The binder covers a two-part surface of its target, a DUF6711 family protein from Eubacterium: one face of a helix and the strands and loops beside it. It is a 64-residue minibinder that meets this surface mainly with its first two helices.

Target sequence: MGFGTLLRVNKIAIKDPLSYQVSISDIDASANRNANGNLIRDRIATKYKIESSWSALQTDEMMTLLQAVREEFFEVEFFDPYTGSFTTATMYVGDRASPLAYATEAGEYVWENLKMNFIER

Starting binder: SPEMKEVMRFIAEVIIRNPGDPLTIEEQAEIVGAYLDKPISPKERQKQWDKYGKKAAFMEWLRQ

Predicted structure:
Amino acid sequence: MGFGTLLRVNKIAIKDPLSYQVSISDIDASANRNANGNLIRDRIATKYKIESSWSALQTDEMMTLLQAVREEFFEVEFFDPYTGSFTTATMYVGDRASPLAYATEAGEYVWENLKMNFIER
Amino acid sequence: SPEMKEVMRFIAEVIIRNPGDPLTIEEQAEIVGAYLDKPISPKERQKQWDKYGKKAAFMEWLRQ
């Protein structure tokens, strides 16, 4: 499993997600059709959403993630498949699932099936 | 660090022992953040958890 090849949060490398999706949405002040039916847009912003999931996180991996997202807003450097390069944006955690925690036979703890979405501010 | 691993163990035990109201990611991050801002011993943390007997009250104390 790799670290930081897809995501860094506040410059901290995060375990690479098993599932990784980047979405882009435009925010328009207005969008209308002219007399010819052509879309006329007054675009004011482009916003990223990153959907990530992990199959399992060991204690130190989960600890790193929680420290990185402790603030409401944080800086995310992420691989942007639309450009083929890294993009940096200020983001927050959206849609929150409560992960399952289990003790292994060896007495370690694992966080399973974590899903976390990062949404541009 | 061994101290932060103990904080993570505490978080996991709360999740396991409270299946009807497990800690959200935000709450887990708050516990980690509170420890980083003002470290308390594992014994003191457990004492406060036991005193309140409910997640909501413990979290409110933690935010002070």
């Amino acid at each position: 499993m790799g670290f930081g090849t897809l995501l860094r949060v506040n410059k901290i490398a995060i375990k690479d997600p098993l599932s990784y999706q980047v979405s882009i949405s435009d925010i328009d002040a207005s969008a209308n059709r002219n007399a010819n039916g052509n879309l006329i847009r007054d675009r004011i912003a482009t916003k990223y959403k990153i959907e990530s999931s992990w199959s399992a996180l060991q204690t130190d991996e989960m600890m790193t993630l929680l420290q990185a997202v402790r603030e409401e807003f944080f800086e995310v450097e992420f691989f942007d498949p639309y450009t083929g390069s890294f993009t940096t944006a200020t983001m927050y955690v959206g849609d929150r699932a409560s992960p399952l925690a289990y003790a292994t036979e060896a007495g370690e703890y694992v966080w399973e099936n974590l899903k976390m979405n990062f949404i541009e501010r | 660090s061994p101290e932060m691993k103990e904080v993570m163990r505490f978080i996991a035990e709360v999740i396991i022992r409270n299946p009807g109201d497990p800690l959200t990611i935000e709450e887990q991050a708050e516990i980690v953040g509170a420890y980083l801002d003002k470290p308390i011993s594992p014994k003191e943390r457990q004492k406060q958890w036991d005193k309140y007997g409910k997640k909501a009250a413990f979290m409110e104390w933690l935010r002070q």

All structures and binding outcomes here are computed, and none comes from an experiment. Each trial makes its swaps in the running best, initially the starting binder. Swapped residues always belong to the binder, and every residue mentioned from number 59 upward belongs to the target.

## Trial 1: Positions 11 and 32

Ile11 in helix 1 grazes the target's Leu66 and Trp111, while Val32 in helix 2 rests on Leu66 and Gln67. What follows from isoleucine 11 to valine and valine 32 to serine?

Prediction: The pair is predicted to be very harmful, leaving no reliable pose. Both swaps remove carbon near Leu66, probably weakening a hydrophobic seal.

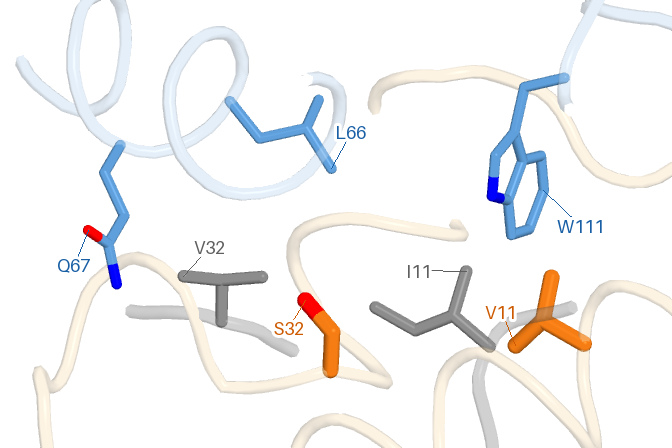
Valine 32 to serine and isoleucine 11 to valine, with old side chains gray, new ones orange, and the target's Leu66, Gln67 and Trp111 blue. Each close-up shows one of several predicted models, with close polar atoms joined by dashes; the text goes by what most predictions agree on, which may be fewer bonds.

## Trial 2: Positions 5, 9 and 26

Lys5 has no steady partner, Arg9 lies against the target's Tyr109, and Glu26 forms a salt bridge with Arg96. How do lysine 5 to tyrosine, arginine 9 to lysine and glutamate 26 to threonine fare?

Prediction: They are predicted to improve binding, and this design becomes the running best. Tyr5 settles on the target's Thr59 and Met63, Lys9 keeps Tyr109, and Thr26 gives up the bridge. The ring's added packing may outweigh that loss, though no swap is tested alone.

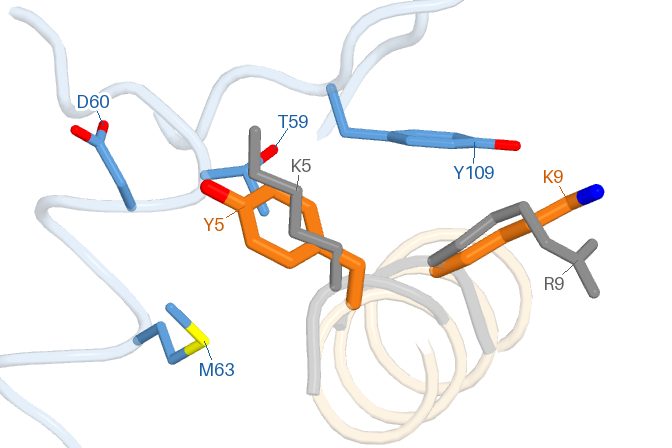
Lysine 5 to tyrosine and arginine 9 to lysine, with the target's Thr59, Asp60, Met63 and Tyr109.

## Trial 3: Positions 16, 32 and 33

Ile16 nestles against the target's Ala101, Tyr102 and Tyr109, Val32 meets Leu66 and Gln67, and Gly33's backbone hydrogen-bonds to Arg70. What about isoleucine 16 to leucine, valine 32 to glutamate and glycine 33 to arginine?

Prediction: Modelled binding is severely impaired, and no trustworthy pose emerges. A charge against Leu66 and an arginine beside the target's own Arg70 are both plausible causes.

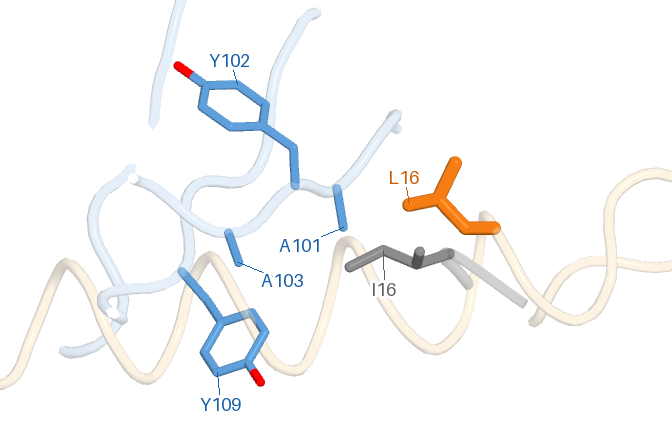
Isoleucine 16 to leucine, overlaid on the earlier pose, with the target's Ala101, Tyr102 and Tyr109.

## Trial 4: Positions 25 and 36

Ile25 sits on the target's Pro99, Leu114 and Met116, and Leu36 leans on Arg70. What do isoleucine 25 to tryptophan and leucine 36 to asparagine do?

Prediction: The swaps are predicted to be harmful. Trp25 leaves Pro99 and spreads to Val69, Val93 and the Asp95–Ala97 loop, hydrogen-bonding to its backbone. Asn36 only brushes Gln67 and Arg70, and the binder's Ala29 loses Val69. The ring may hold helix 2 away, or Leu36 may be missed.

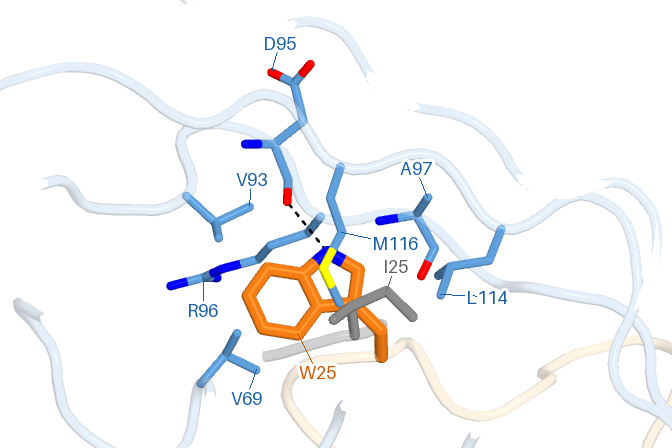
Isoleucine 25 to tryptophan, with the target's Val69, Val93, Asp95 to Ala97, Leu114 and Met116.

## Trial 5: Positions 8, 16 and 36

Met8 reaches the target's Thr59, Met62, Met63, Leu66 and Trp111. Ile16 touches Ala101, Tyr102 and Tyr109, and Leu36 touches Arg70. How does the binder take methionine 8 to leucine, isoleucine 16 to leucine and leucine 36 to phenylalanine?

Prediction: A large impairment is predicted, without a dependable pose. All three stay hydrophobic, so shape is the likely issue. Branched leucine may not fit where flexible methionine does.

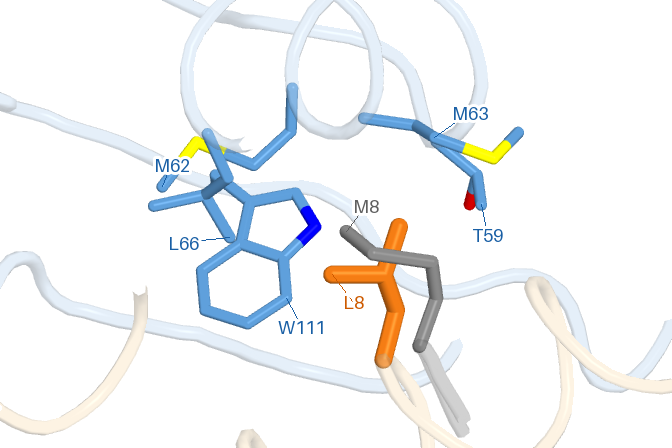
Methionine 8 to leucine, with the target's Thr59, Met62, Met63, Leu66 and Trp111.

## Trial 6: Positions 15, 16 and 23

Ile15 and Ile16 share the target's Ala101, with Ile16 also on Tyr102 and Tyr109. Leu23, in the loop, skims Ser98 and Pro99. What comes of isoleucine 15 to lysine, isoleucine 16 to threonine and leucine 23 to tyrosine?

Prediction: This set is expected to be very harmful, and no convincing pose is found. Polar side chains probably make a poor cover for the nonpolar patch around Ala101.

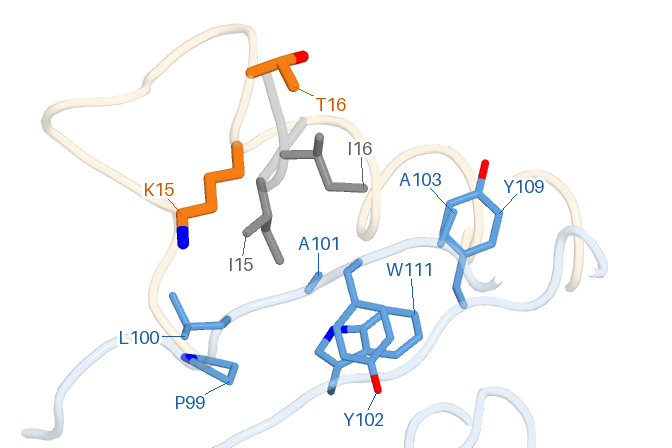
Isoleucine 15 to lysine and isoleucine 16 to threonine, overlaid on the earlier pose, with the target's Pro99 to Ala103, Tyr109 and Trp111.

## Trial 7: Positions 16 and 36

With Ile16 on the target's Ala101, Tyr102 and Tyr109, and Leu36 on Arg70, what is the effect of isoleucine 16 to tyrosine and leucine 36 to asparagine?

Prediction: They are predicted to impair binding. Tyr16 just grazes Ala101, and Asn36 hardly reaches Gln67 or Arg70. The binder also loses Tyr5's contact with Met63, Glu13's packing on Tyr109 and Gln28's hydrogen bond to Trp111, suggesting a shifted fit. Asn36, shared with trial 4, could contribute.

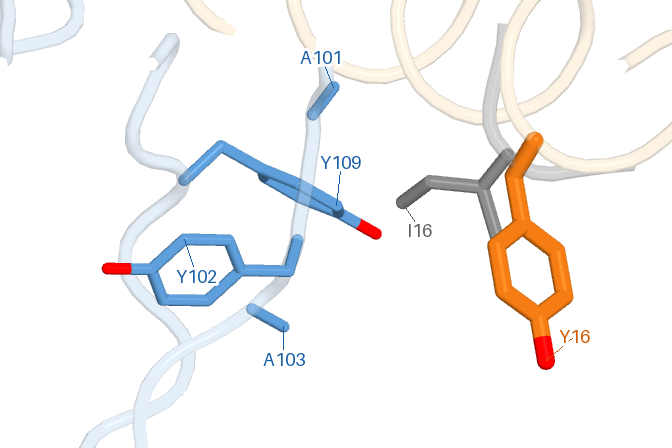
Isoleucine 16 to tyrosine, with the target's Ala101, Tyr102 and Tyr109.

## Trial 8: Positions 12 and 15

Ala12 tucks against the target's Tyr109 and Trp111, and Ile15 touches Ala101. How do alanine 12 to glutamate and isoleucine 15 to glutamine turn out?

Prediction: The computed effect is very harmful, with no credible pose. Glutamate likely forces bulk and charge against the two aromatic rings, while glutamine weakens the hydrophobic contact nearby.

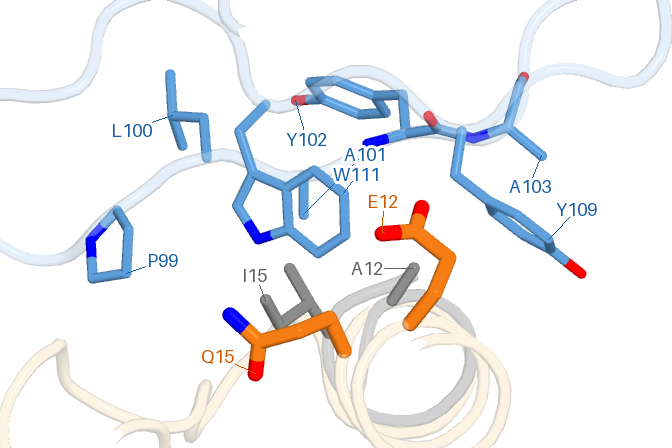
Alanine 12 to glutamate and isoleucine 15 to glutamine, with the target's Pro99 to Ala103, Tyr109 and Trp111.

## Trial 9: Positions 13 and 23

Glu13 both presses on and hydrogen-bonds to the target's Tyr109, while Leu23 skims Ser98 and Pro99. What happens with glutamate 13 to arginine and leucine 23 to isoleucine?

Prediction: The pair is predicted to be harmless but no gain, so the running best stays. Arg13 scarcely meets Tyr109, and Ile23 makes a backbone hydrogen bond with Ser98. Either the lost bond matters little or the new one offsets it.

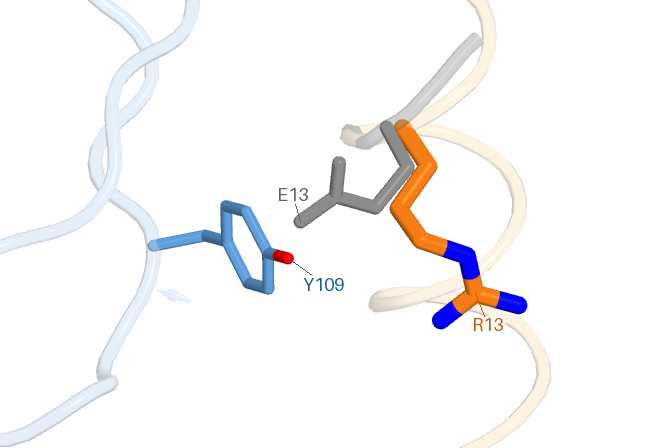
Glutamate 13 to arginine, with the target's Tyr109.

## Trial 10: Positions 17 and 39

Neither Arg17 in helix 1 nor Pro39 in a loop steadily touches the target. What results from arginine 17 to glutamate and proline 39 to glycine?

Prediction: These swaps are predicted to be helpful and join the running best. Neither new residue has a steady partner, but the binder's Ala29 and Asp37 now pack against the target's Arg70, while Gly33 loses its hydrogen bond there. Helix 2 may settle differently, though the contacts do not clearly explain the gain.

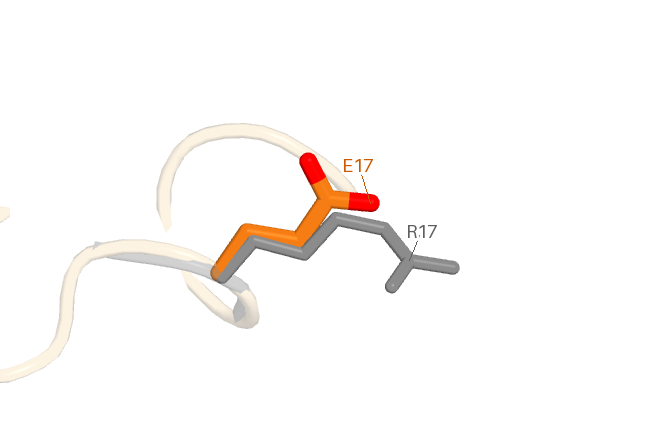
Arginine 17 to glutamate, with no target residue near enough to draw.

## Trial 11: Positions 15 and 29

Ile15 touches the target's Ala101, and Ala29 touches Arg70. Where do isoleucine 15 to phenylalanine and alanine 29 to isoleucine lead?

Prediction: Binding is predicted to be greatly impaired. Phe15 adds Pro99 and Leu100, and Ile29 adds Val69, but Gln28's bond to Trp111 and Asp37's packing on Arg70 disappear. The extra bulk may prop the surfaces apart.

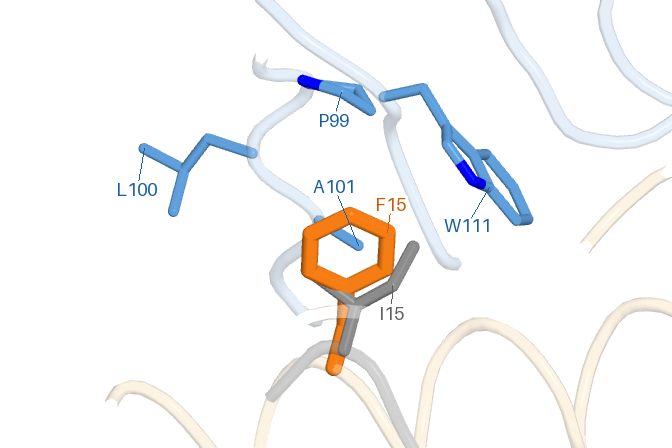
Isoleucine 15 to phenylalanine, with the target's Pro99, Leu100, Ala101 and Trp111.

## Trial 12: Positions 8, 15 and 25

Met8 spans the target's helix and Trp111, Ile15 meets Ala101, and Ile25 covers Pro99, Leu114 and Met116. What about methionine 8 to asparagine, isoleucine 15 to leucine and isoleucine 25 to phenylalanine?

Prediction: Together they are predicted to be very harmful. Asn8 hydrogen-bonds to Thr59's backbone but abandons Met62, Leu66 and Trp111. Leu15 keeps Ala101, and Phe25 leaves Pro99 to reach the target's helix. Gln28's bond to Trp111 goes, as does packing by Ala29 and Asp37 on Arg70. A hollow at position 8 and crowding at 25 could both contribute.

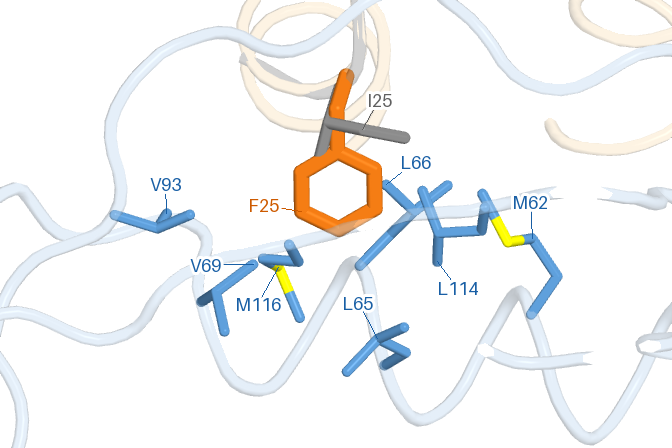
Isoleucine 25 to phenylalanine, with the target's Met62, Leu65, Leu66, Val69, Leu114 and Met116.

## Trial 13: Positions 9, 23 and 25

Lys9 lies along the target's Tyr109, Leu23 brushes Ser98, and Ile25 rests on Pro99, Leu114 and Met116. How do lysine 9 to leucine, leucine 23 to phenylalanine and isoleucine 25 to arginine fare?

Prediction: The model finds them highly harmful and gives no reliable pose. Burying arginine's charge in a hydrophobic pocket is the likeliest cost.

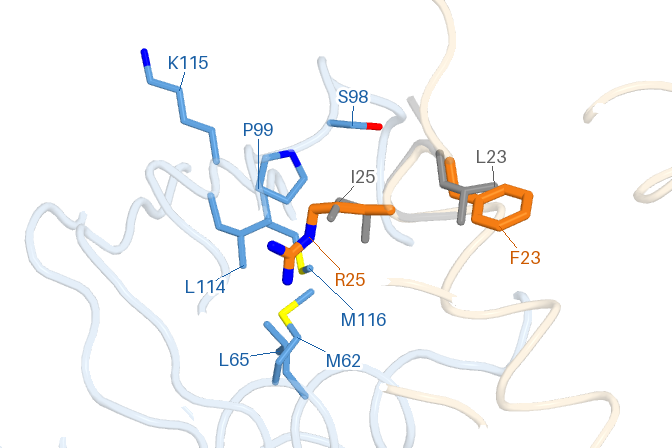
Isoleucine 25 to arginine and leucine 23 to phenylalanine, overlaid on the earlier pose, with the target's Ser98, Pro99, Leu114 and Met116.

## Trial 14: Positions 5, 12 and 13

Tyr5 covers the target's Thr59 and Met63, Ala12 meets Tyr109 and Trp111, and Glu13 bonds to Tyr109. What follows from tyrosine 5 to methionine, alanine 12 to valine and glutamate 13 to lysine?

Prediction: Impaired binding is predicted. Met5 keeps only Thr59, and Lys13 has no steady partner. Val12 gains Ala101 and Tyr102 while the binder's Ile16 loses its packing, so even valine may be large enough to displace a neighbor.

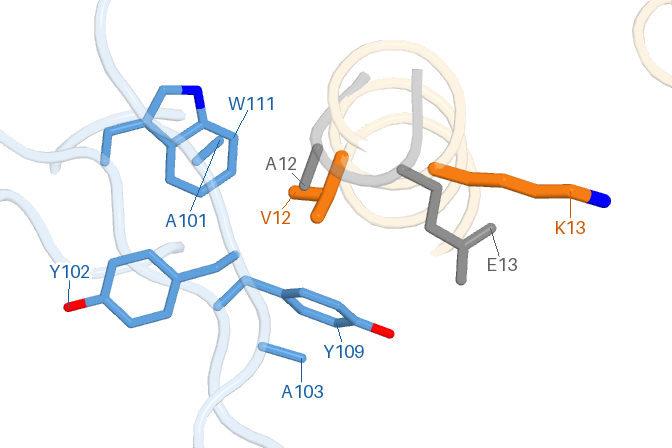
Alanine 12 to valine and glutamate 13 to lysine, with the target's Ala101, Tyr102, Tyr109 and Trp111.

## Trial 15: Positions 16 and 32

Ile16 contacts the target's Ala101, Tyr102 and Tyr109, and Val32 contacts Leu66 and Gln67. What do isoleucine 16 to alanine and valine 32 to methionine bring?

Prediction: The pair is predicted to be harmful. Met32 keeps both partners and the binder's Met4 gains Gln67, but Ala16 only skims Ala101. The gap at position 16 is the likelier cause.

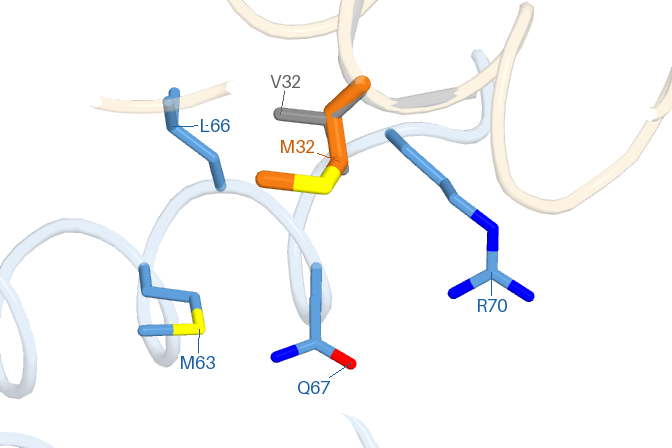
Valine 32 to methionine, with the target's Met63, Leu66, Gln67 and Arg70.

## Trial 16: Positions 4, 22 and 33

Met4 lies on the target's Met63, Pro22 lies on Ser98, and Gly33 grazes Arg70. What comes of methionine 4 to arginine, proline 22 to leucine and glycine 33 to alanine?

Prediction: The set is expected to impair binding sharply. All three keep their partners, and Arg4 adds a hydrogen bond to Gln67. However, the binder's Tyr5 leaves Thr59 and Met63 for Gly107 and Tyr109, and Ala29 loses Arg70. Arg4 may displace Tyr5, or the loop may need proline's stiffness.

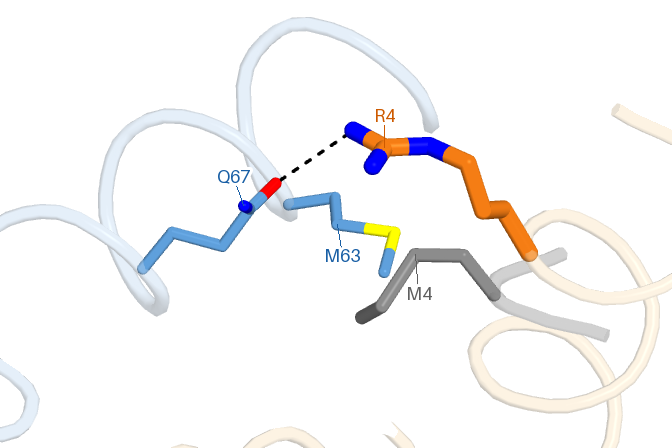
Methionine 4 to arginine, with the target's Met63 and Gln67.

## Trial 17: Positions 29 and 33

Ala29 rests against the target's Arg70, which Gly33 lightly touches. What is the effect of alanine 29 to tyrosine and glycine 33 to tryptophan?

Prediction: They are predicted to be very harmful, and no dependable pose remains. This face of helix 2 probably runs too close to the target to fit two rings.

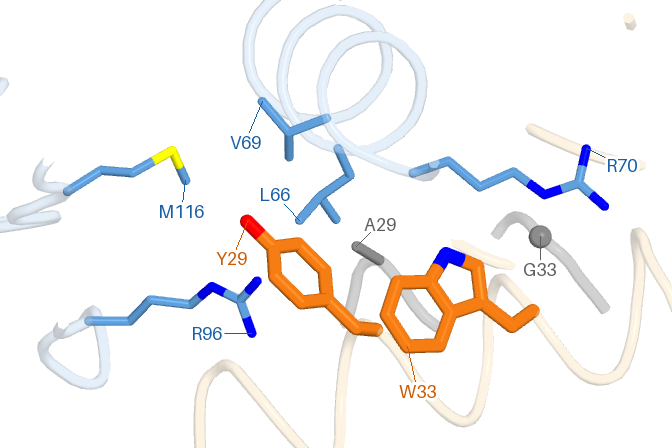
Alanine 29 to tyrosine and glycine 33 to tryptophan, with the target's Leu66, Val69, Arg70, Arg96 and Met116.

## Trial 18: Positions 13 and 37

Glu13 hydrogen-bonds to the target's Tyr109, and Asp37 packs against Arg70 in a salt bridge. What happens with glutamate 13 to leucine and aspartate 37 to alanine?

Prediction: A large impairment of binding is computed. Leu13 still touches Tyr109 without the hydrogen bond, while Ala37 and Ala29 both lose Arg70. Since trial 9 tolerates losing Glu13, the broken salt bridge is the stronger suspect.

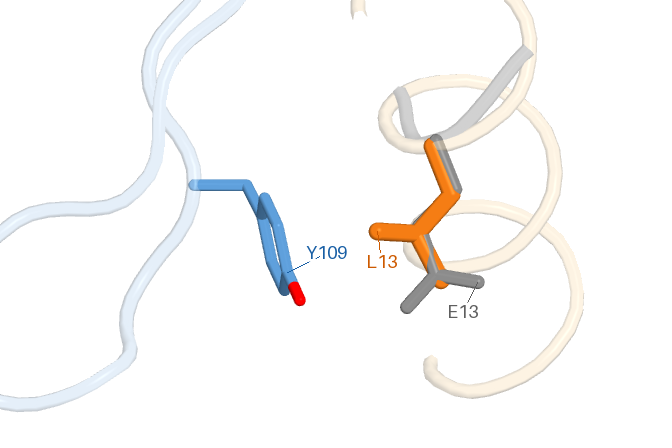
Glutamate 13 to leucine, with the target's Tyr109.

## What the target wants

The overall best is the design from trial 10, carrying Tyr5, Lys9, Glu17, Thr26 and Gly39. It is predicted to bind far better than the start, with a confidently modelled interface in which Thr26 now hydrogen-bonds to the target's Asp95.

Final binder: SPEMYEVMKFIAEVIIENPGDPLTITEQAEIVGAYLDKGISPKERQKQWDKYGKKAAFMEWLRQ

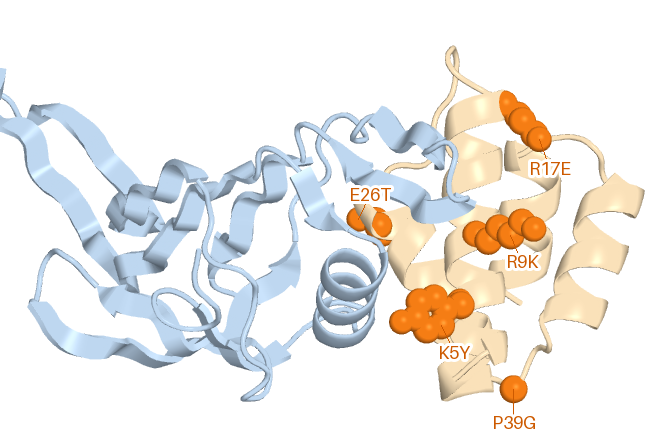
The whole final complex, with the target pale blue, the binder pale orange and side chains that differ from the start as orange spheres.

Because swaps come in groups, the lessons for single positions are inferences. On helix 1, the predictions favor an aromatic at 5 over the target's Thr59 and Met63, flexible methionine at 8 reaching Leu66 and Trp111, small alanine at 12 against Tyr109 and Trp111, and isoleucines at 15 and 16 around Ala101.

On helix 2, they favor a medium-sized hydrophobic side chain at 25 for the target's Pro99, Leu114 and Met116, and nonpolar ones at 32 and 36 along its helix. Gln28, never swapped, supplies a hydrogen bond to Trp111 that several poorer designs lose. The target's Arg70 appears best served by small residues at 29 and 33 and an acid at 37.

The predictions disfavor charged or polar groups in the hydrophobic patches and added bulk at 12, 15, 25, 29 and 33, where a side chain's new contacts can come at the expense of the fit around it.